The binder covered a largely helical surface of RNA polymerase subunit sigma-70 from Ruminococcus, where both ends of the target chain lay beside a helical stretch from its middle. This surface mixed threonines and hydrophobic side chains with several glutamates. The binder was a nanobody, numbered here sequentially along its chain.

Target sequence, possibly one domain of the protein: MTETELTTRHWLNRAFYADKKAKALEMLVRQCRERAEGLSRCSEGNDKGRSDGAENGTENALMKLAEMERKADAQRVEAVNVLAEIQTIISGLHDDDLEAVLIHRYILFHTIEQTAEIMNYHPNTVKSKVKKAIQKLCTEMS

Starting nanobody: QVQLQESGGGLVQAGGSLRLSCAASGNEKLIIVLGWYRQAPGKEREFVAAIWRKGTSAYADSVKGRFTISRDNAKNTVYLQMNSLKPEDTAVYYCASLIRNYWGQGTQVTVSS

A model of the two together, with the target as the first chain:
């Protein structure tokens, strides 16, 4: 496998990792929200005398929640943009079969085996078509 | 090594036109696919258009029909003709060698209403 082909495979995989990061950040937002809501309930339950320290902690937790929500939203947008970019570039192959194989592998995140089953190919045929498609993307497109 | 230099940015009124240029130099095997990205303040960088050495082009949906990418292989220069500009097109526009992670420094495009 050439350095050029490896670089192209990494470039195509960007959508998968952007999607995984977006999902991980969404999980962190849920944790931050739970903590902020827990602190708010504690502040409301302590309705006498000692709320200023709990209120400061609650305000800090809410600010962290808002920051994490902005990060998660930005990552979701990035993941959508990366998918759209890769799909647009794949469409430039002008080979319906190679395009479909790359869509299964890099847009739909299907494995070689899943792609083979869906497209009614042998897994080795899918591997060969992926290699051919990558070579077209990184060297020349007619 | 690849060097990419953008030019042609500026201020333009909505509905107007602007043409960006990107001069590429270096290893020709690293500049087979060239294109444009843009980044508005506070937003993520997004794909705009790409063109292969043989002239095949691809566009983001947001610019289809308004922007045209073209390439002069003798000069190793890529152009982005931007027509019917909208305030939403305001961004720093970057030339890039796609897949290879080479980037220009960017050129500012500002579209006033």
């Amino acid at each position: 496998m050439t350095e050029t082909e490896l670089t192209t495979r990494h470039w195509l995989n960007r959508a998968f990792y952007a999607d995984k990061k977006a999902k991980a950040l969404e999980m962190l937002v849920r944790q931050c929200r739970e903590r902020a809501e827990g602190l708010s309930r504690c502040s409301e339950g302590n309705d006498k005398g000692r709320s200023d320290g709990a209120e400061n902690g609650t305000e800090n937790a809410l600010m962290k929640l808002a920051e994490m929500e902005r990060k998660a939203d930005a990552q979701r947008v990035e993941a959508v943009n990366v998918l759209a970019e890769i799909q647009t570039i794949i469409s430039g192959l002008h080979d319906d079969d190679l395009e479909a194989v790359l869509i299964h592998r890099y847009i739909l995140f299907h494995t070689i085996e899943q792609t083979a089953e869906i497209m009614n190919y042998h897994p080795n045929t899918v591997k060969s078509k992926v290699k051919k498609a990558i070579q077209k993307l990184c060297t020349e497109m007619s | 090594q690849v060097q990419l230099q953008e030019s042609g940015g500026g201020l333009v009124q909505a509905g107007g036109s602007l043409r960006l240029s990107c001069a590429a130099s270096g290893n020709e095997k690293l500049i087979i696919v060239l294109g444009w990205y843009r980044q508005a303040p506070g937003k993520e960088r997004e794909f705009v258009a790409a063109i292969w050495r043989k002239g095949t082009s691809a566009y983001a949906d947001s610019v289809k029909g308004r922007f045209t990418i073209s390439r002069d292989n003798a000069k190793n220069t890529v152009y982005l003709q931007m027509n019917s500009l909208k305030p939403e097109d305001t961004a720093v526009y970057y030339c890039a060698s796609l897949i290879r992670n080479y980037w220009g420094q960017g050129t500012q495009v500002t579209v006033s209403s």

At the outset, the nanobody's framework met the middle stretch: Tyr37 hydrogen-bonded to the target's Glu85, and Phe47 lay against Glu85, Thr88 and Ile89. The binding loops CDR1 and CDR2 reached the target's C-terminal end, and CDR3 reached its N-terminal helix. All structures and effects were computed, and none was measured by experiment. Each step mutated the best nanobody so far, called the baseline, and was judged against it.

The first step combined I32L in CDR1 with I99V in CDR3. Ile32 had rested on the target's Thr139, and Ile99 on Thr7, Thr8 and Trp11. The sequence containing both mutations was predicted to bind far more loosely. It could not be placed reliably on the target, so neither mutation could be singled out, and both were dropped.

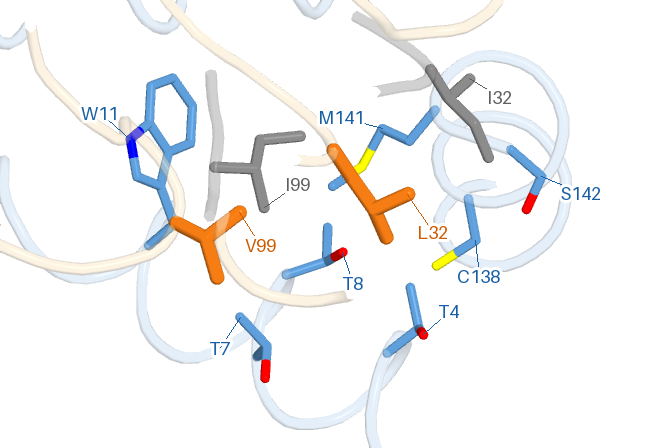
I32L and I99V near the target's Thr7, Thr8, Trp11 and Met141, with old side chains gray, new ones orange and target residues blue. The close-ups each come from a single predicted structure, whose polar contacts are dashed; the text counts only contacts that most of the models share.

R100Y changed a CDR3 arginine that had touched and hydrogen-bonded to the target's Thr4. The variant performed better than the baseline in the prediction. Tyr100 lay against Thr7 instead, while the binder's Ile32 gained contact with Glu140 and its Lys54 with Met141. A rigid ring may have suited the helix surface better than a flexible, charged chain. R100Y was carried forward.

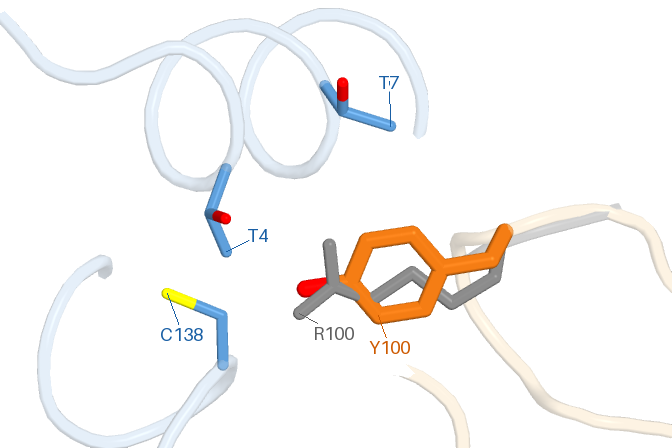
R100Y beside the target's Thr4, Thr7 and Cys138.

Next came A50P and Y59R in CDR2, where Ala50 had only grazed the target's Ile89 and Tyr59 its Thr88. The binder bearing them was expected to engage the target about as tightly as the baseline. Pro50 settled against Thr88 and Ile89, while Arg59 stayed peripheral. Gains at the binder's Trp52 and Thr56 came with losses at Ile32 and Leu98, which perhaps cancelled them. The baseline stood.

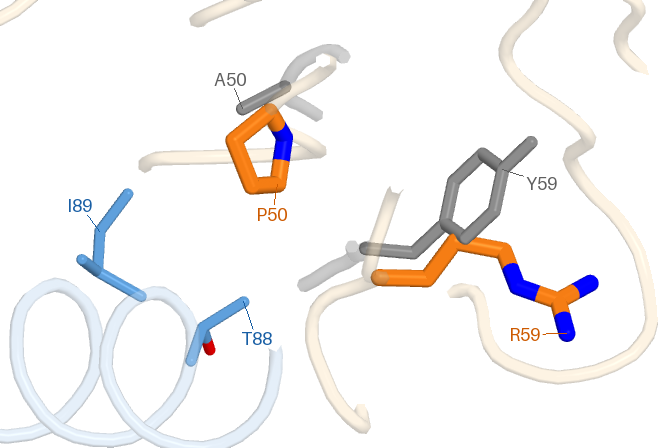
A50P and Y59R with the target's Thr88 and Ile89.

I32L was then paired with Y100K. Ile32 had contacted the target's Thr139 and Glu140, and Tyr100 its Thr7. The computed effect on binding was strongly unfavorable, and no dependable arrangement of the complex emerged. Both variants containing Leu32 had now fared badly, which cast suspicion on it, but it was never tested alone. The pair was discarded.

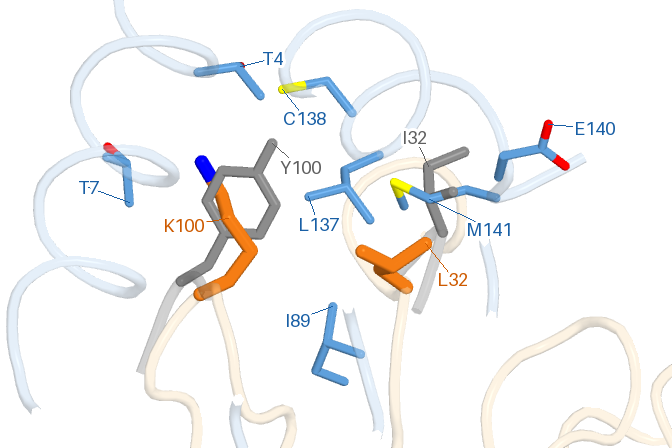
I32L and Y100K near the target's Thr4, Thr7, Glu140 and Met141.

I32M replaced the same isoleucine, the neighbor of the target's Thr139 and Glu140. Under this mutation, predicted binding was essentially unaffected. Met32 kept only the Glu140 contact, and the binder's Lys54 left Met141, suggesting that the lost contacts contributed little. The baseline was retained.

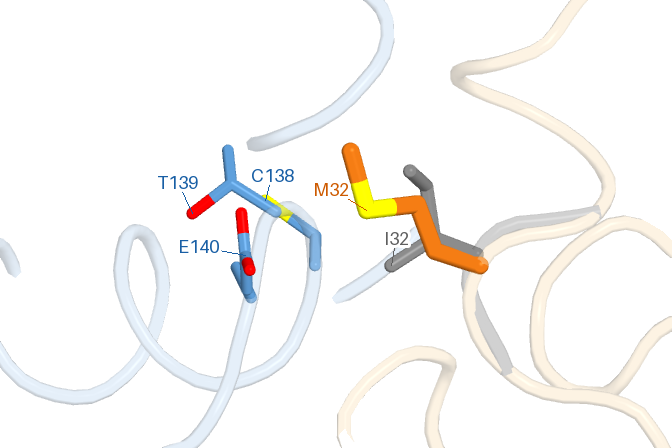
I32M beside the target's Cys138, Thr139 and Glu140.

K54S shortened a CDR2 lysine that had lain against the target's Glu140 and Met141 and formed a salt bridge with Glu140. The resulting sequence was predicted to bind more loosely. Ser54 made no lasting contact, although the binder's Trp52 gained one with Gly92. Serine probably lacked both the reach and the positive charge to pair with the glutamate, and Lys54 was kept.

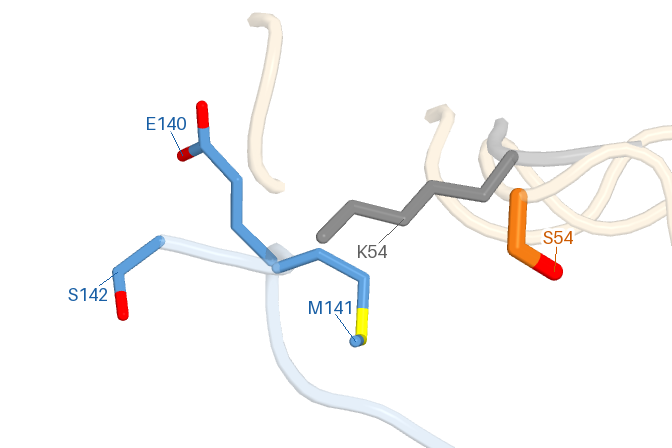
K54S with the target's Glu140, Met141 and Ser142.

The following step joined I32M to A50V. Ile32 had touched the target's Thr139 and Glu140, while Ala50 had just brushed Ile89. The modelled variant performed far worse than the baseline, had no trustworthy position on the target, and was set aside. Since I32M alone had been neutral, A50V was the likelier cause. Proline had been tolerated there, so valine's branched shape may have mattered more than added size.

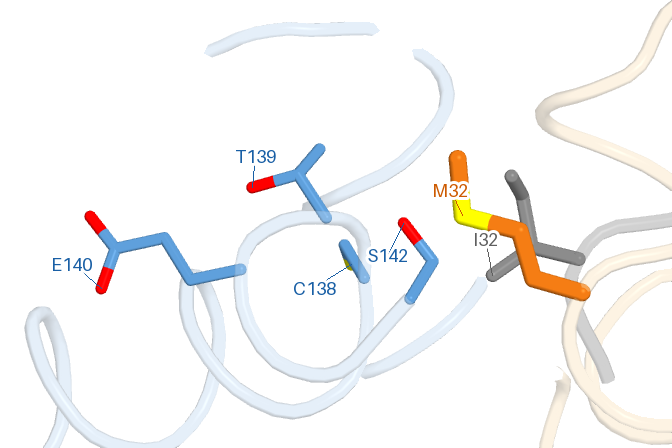
I32M near the target's Thr139, Glu140 and Ser142.

I32M was next combined with I99L, altering the residues that met the target's Thr139 and Glu140 and its Thr7, Thr8 and Trp11, respectively. This binder was predicted to engage the target more tightly than the baseline. Met32 again touched only Glu140, while Leu99 kept Thr8 and Trp11 and exchanged Thr7 for Cys138. The neutrality of I32M alone pointed to I99L. Leucine branches farther from the backbone than isoleucine, which may have helped it span the target's two ends. Both mutations entered the baseline.

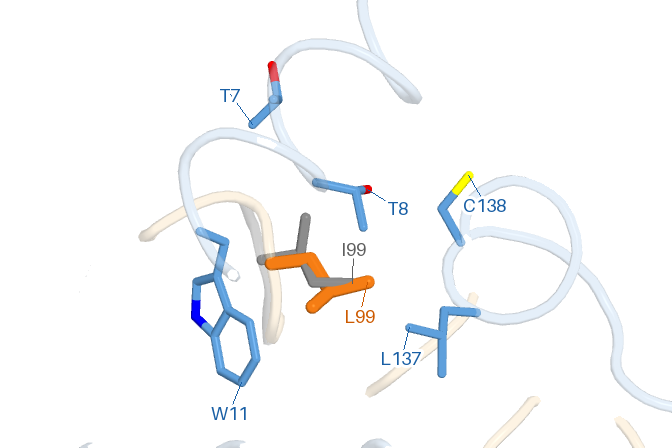
I99L among the target's Thr7, Thr8, Trp11 and Cys138.

R53S and Y59W followed in CDR2. Arg53 had rested against the target's Glu140, and Tyr59 had skimmed Thr88. Their computed effect on binding was unfavorable. Ser53 lost steady contact, and Trp59 remained as marginal as the tyrosine. Removing a long, positive side chain beside Glu140 was a plausible cause, though this step did not isolate it. Neither mutation was kept.

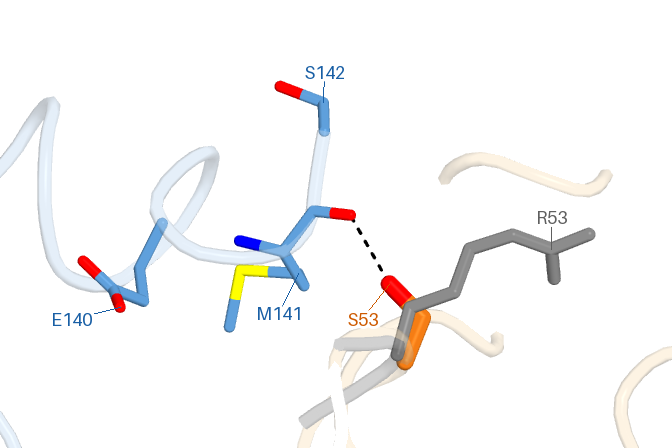
R53S with the target's Glu140, Met141 and Ser142.

A58V enlarged a CDR2 alanine that had scarcely reached the target's Thr88. Under A58V, predicted binding was better. Val58 sat properly against Thr88, although the binder's Lys54 lost its contact with Met141. The added methyl groups probably filled spare room along the helix, and the mutation was adopted.

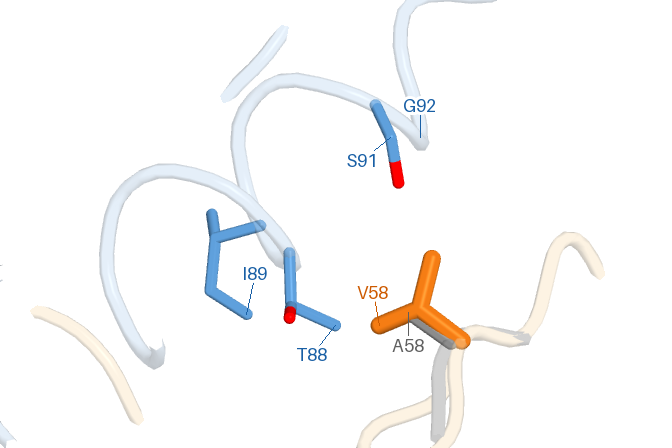
A58V beside the target's Thr88, Ile89, Ser91 and Gly92.

I31K in CDR1 was then tried with W52L in CDR2. Ile31 had made no lasting contact, whereas Trp52 had touched the target's Ile89, Gly92, Glu140 and Met141 and hydrogen-bonded to the backbone of Leu137. The sequence containing both was predicted to bind more tightly. Lys31 also stayed clear of the target, Leu52 kept only Gly92 and Glu140, and the nanobody shifted. Its Val33 now met Met141, its Glu44 met Val77, and the backbone of its Arg45 hydrogen-bonded to Asn81. Meanwhile, Leu99 left Cys138, and Tyr100 left Thr4 and Thr7. Removing the bulky ring may have let the binder settle differently, but a contribution from Lys31 could not be excluded. Both were carried forward.

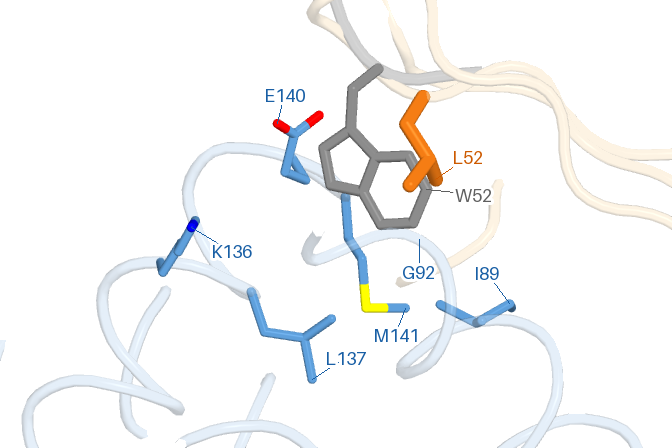
W52L among the target's Ile89, Gly92, Leu137, Glu140 and Met141.

L52I and Y59N came next. Leu52 had lain against the target's Gly92 and Glu140, with Tyr59 still at the fringe of Thr88. The variant performed far worse than the baseline in the prediction and was dropped. Its placement was too uncertain for contacts to reveal a cause.

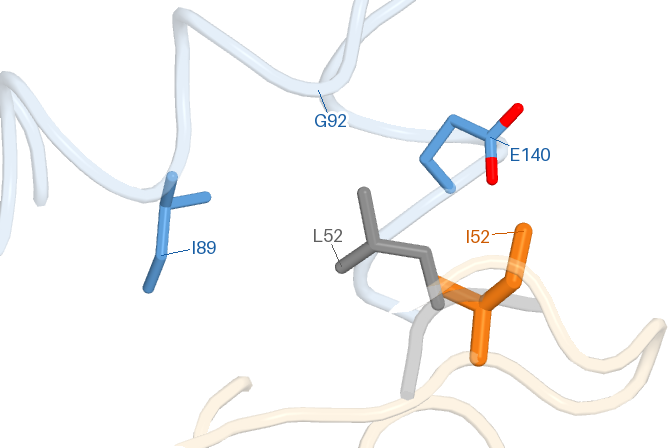
L52I near the target's Ile89, Gly92 and Glu140, with the variant laid onto the earlier design's pose.

L52I was then made alone, changing only the shape of the side chain facing the target's Gly92 and Glu140. This binder was expected to engage the target far less tightly, and again no reliable complex emerged. L52I thus sufficed to explain the preceding result. Unlike leucine and tryptophan, isoleucine branches at the beta carbon, next to the backbone, where it may have crowded the loop. Leu52 stayed.

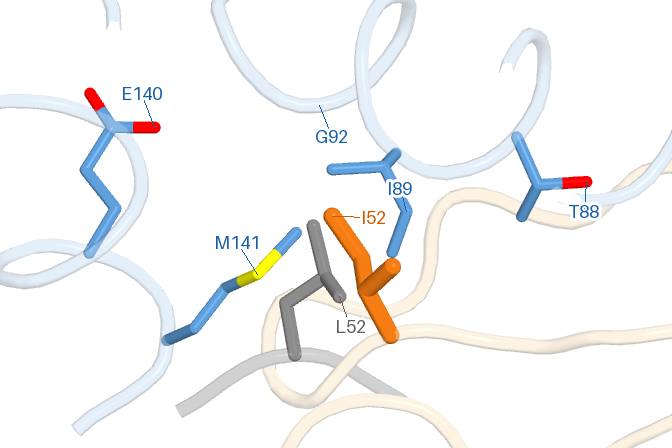
L52I with the target's Thr88, Ile89, Gly92, Glu140 and Met141.

V33M in CDR1 was paired with V58T in CDR2. Val33 had contacted the target's Met141, and Val58 its Thr88 and Ile89. The computed effect on binding was strongly unfavorable, with no credible placement of the binder. A longer side chain may have crowded Met141, or a hydroxyl may have suited the Ile89 patch poorly, but these possibilities were not separated. Both valines remained.

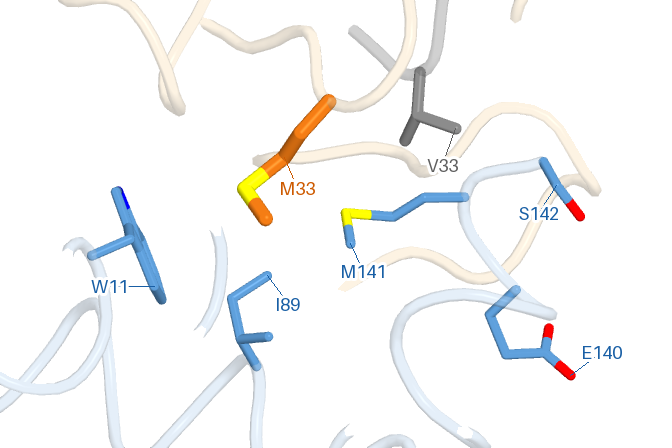
V33M near the target's Trp11, Ile89, Glu140 and Met141.

L98F and L99I altered adjacent CDR3 leucines. Leu98 had touched the target's Ile89 and Met141 and hydrogen-bonded through its backbone to Trp11, while Leu99 had contacted Thr7, Thr8, Trp11, Met141 and Ser142. Under these mutations, predicted binding was far worse, and the binder's position was unresolved. The larger ring or the return to isoleucine could each have disturbed this closely fitted region. Neither was retained.

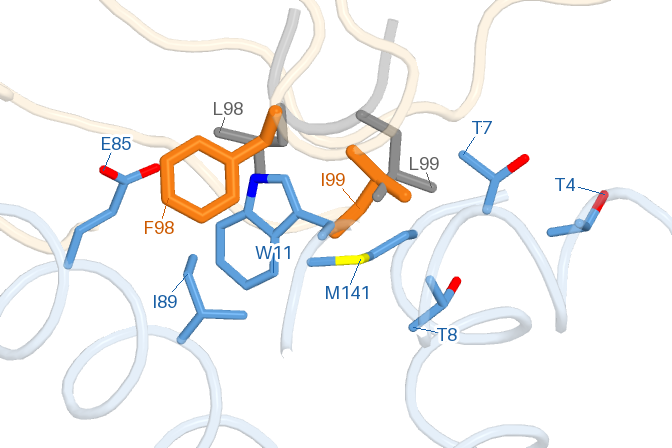
L98F and L99I among the target's Thr7, Thr8, Trp11, Ile89 and Met141.

R53V replaced the CDR2 arginine that had lain against the target's Glu140, hydrogen-bonding to it through the binder's backbone and also to the backbone of Ser142. The sequence containing R53V was predicted to bind far more loosely. The nanobody sat differently, and Val53 made no steady contact. As with serine earlier, a short, uncharged side chain apparently could not hold the loop at the target's C-terminal end. Arg53 was preserved.

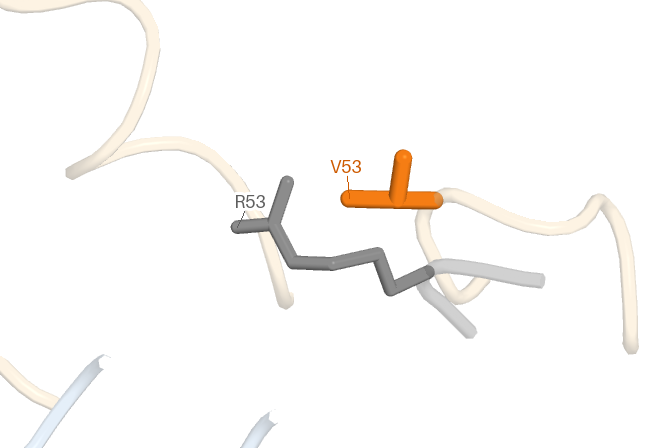
R53V with the old binder laid onto the new pose, where no target residue was close enough to be drawn.

Y59S was then combined with L99Y. Tyr59 had only brushed the target's Thr88, whereas Leu99 had touched Thr7, Thr8, Trp11, Met141 and Ser142. The modelled variant performed far worse than the baseline. Ser59 remained marginal. Tyr99 kept most of leucine's partners, added Cys138, and hydrogen-bonded to Thr8 and the backbone of Thr4, but lost Trp11. That loss may have outweighed the new bonds, although L99Y was not tested alone. The baseline was unchanged.

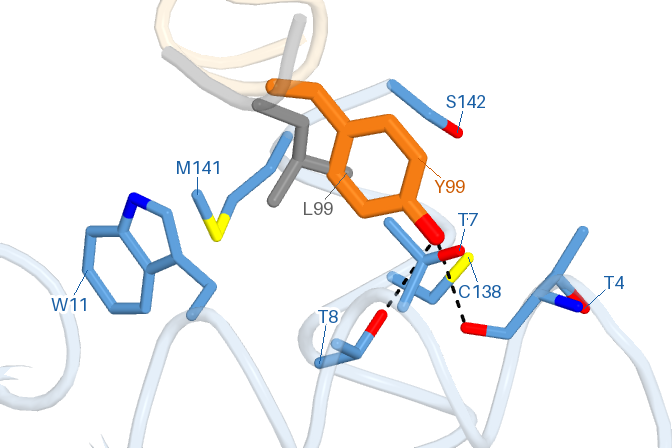
L99Y among the target's Thr4, Thr7, Thr8, Trp11, Cys138 and Met141.

L52I was also paired with Y59K, replacing the leucine at the target's Gly92 and Glu140 and the tyrosine near Thr88. This binder was predicted to engage the target far less tightly and could not be positioned with confidence. The result matched that of L52I alone, so it showed only that Lys59 offered no rescue. Both were discarded.

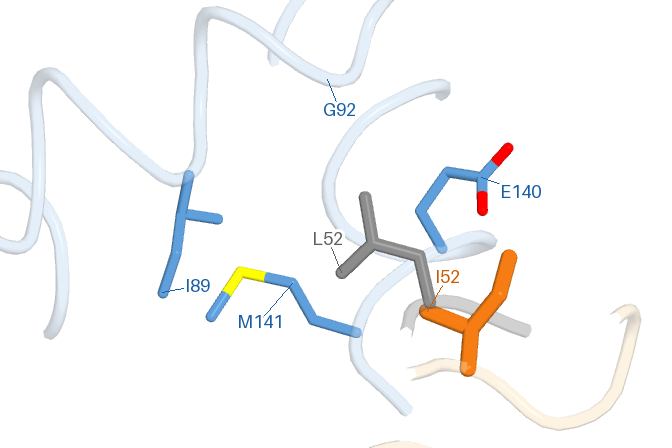
L52I near the target's Ile89, Gly92, Glu140 and Met141, with the variant laid onto the earlier design's pose.

The best design overall carried I31K, I32M, W52L, A58V, I99L and R100Y. It was predicted to bind far better than the starting nanobody, through a confidently modelled interface.

Final nanobody: QVQLQESGGGLVQAGGSLRLSCAASGNEKLKMVLGWYRQAPGKEREFVAAILRKGTSVYADSVKGRFTISRDNAKNTVYLQMNSLKPEDTAVYYCASLLYNYWGQGTQVTVSS

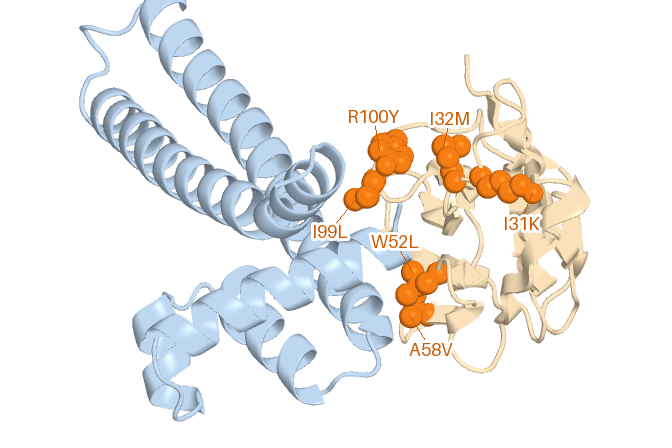
The whole final complex, with the target pale blue, the binder pale orange and side chains that differ from the start as orange spheres.

The predictions favored a binder that joined three parts of this target. Along the middle stretch, the unmutated Tyr37 and Phe47 covered the target's Glu85, Thr88 and Ile89, helped by a small hydrophobic valine at binder position 58. At the C-terminal end, the target's Glu140 favored long, positive side chains at binder positions 53 and 54, with leucine at 52 and valine at 33 alongside. Between the target's Trp11, Ile89 and Met141, the preferred design placed leucines at 98 and 99. Tyrosine was favored over arginine at 100, while position 59 stayed peripheral and offered no evident gain.

The clearest things to avoid were isoleucine at 52 and short, uncharged residues at 53 or 54. Valine at 50, leucine at 32 and tyrosine at 99 were suspect on less direct evidence. Throughout, the predictions favored side chains of a fitting shape, and extra bulk or extra hydrogen bonds did not guarantee an improvement.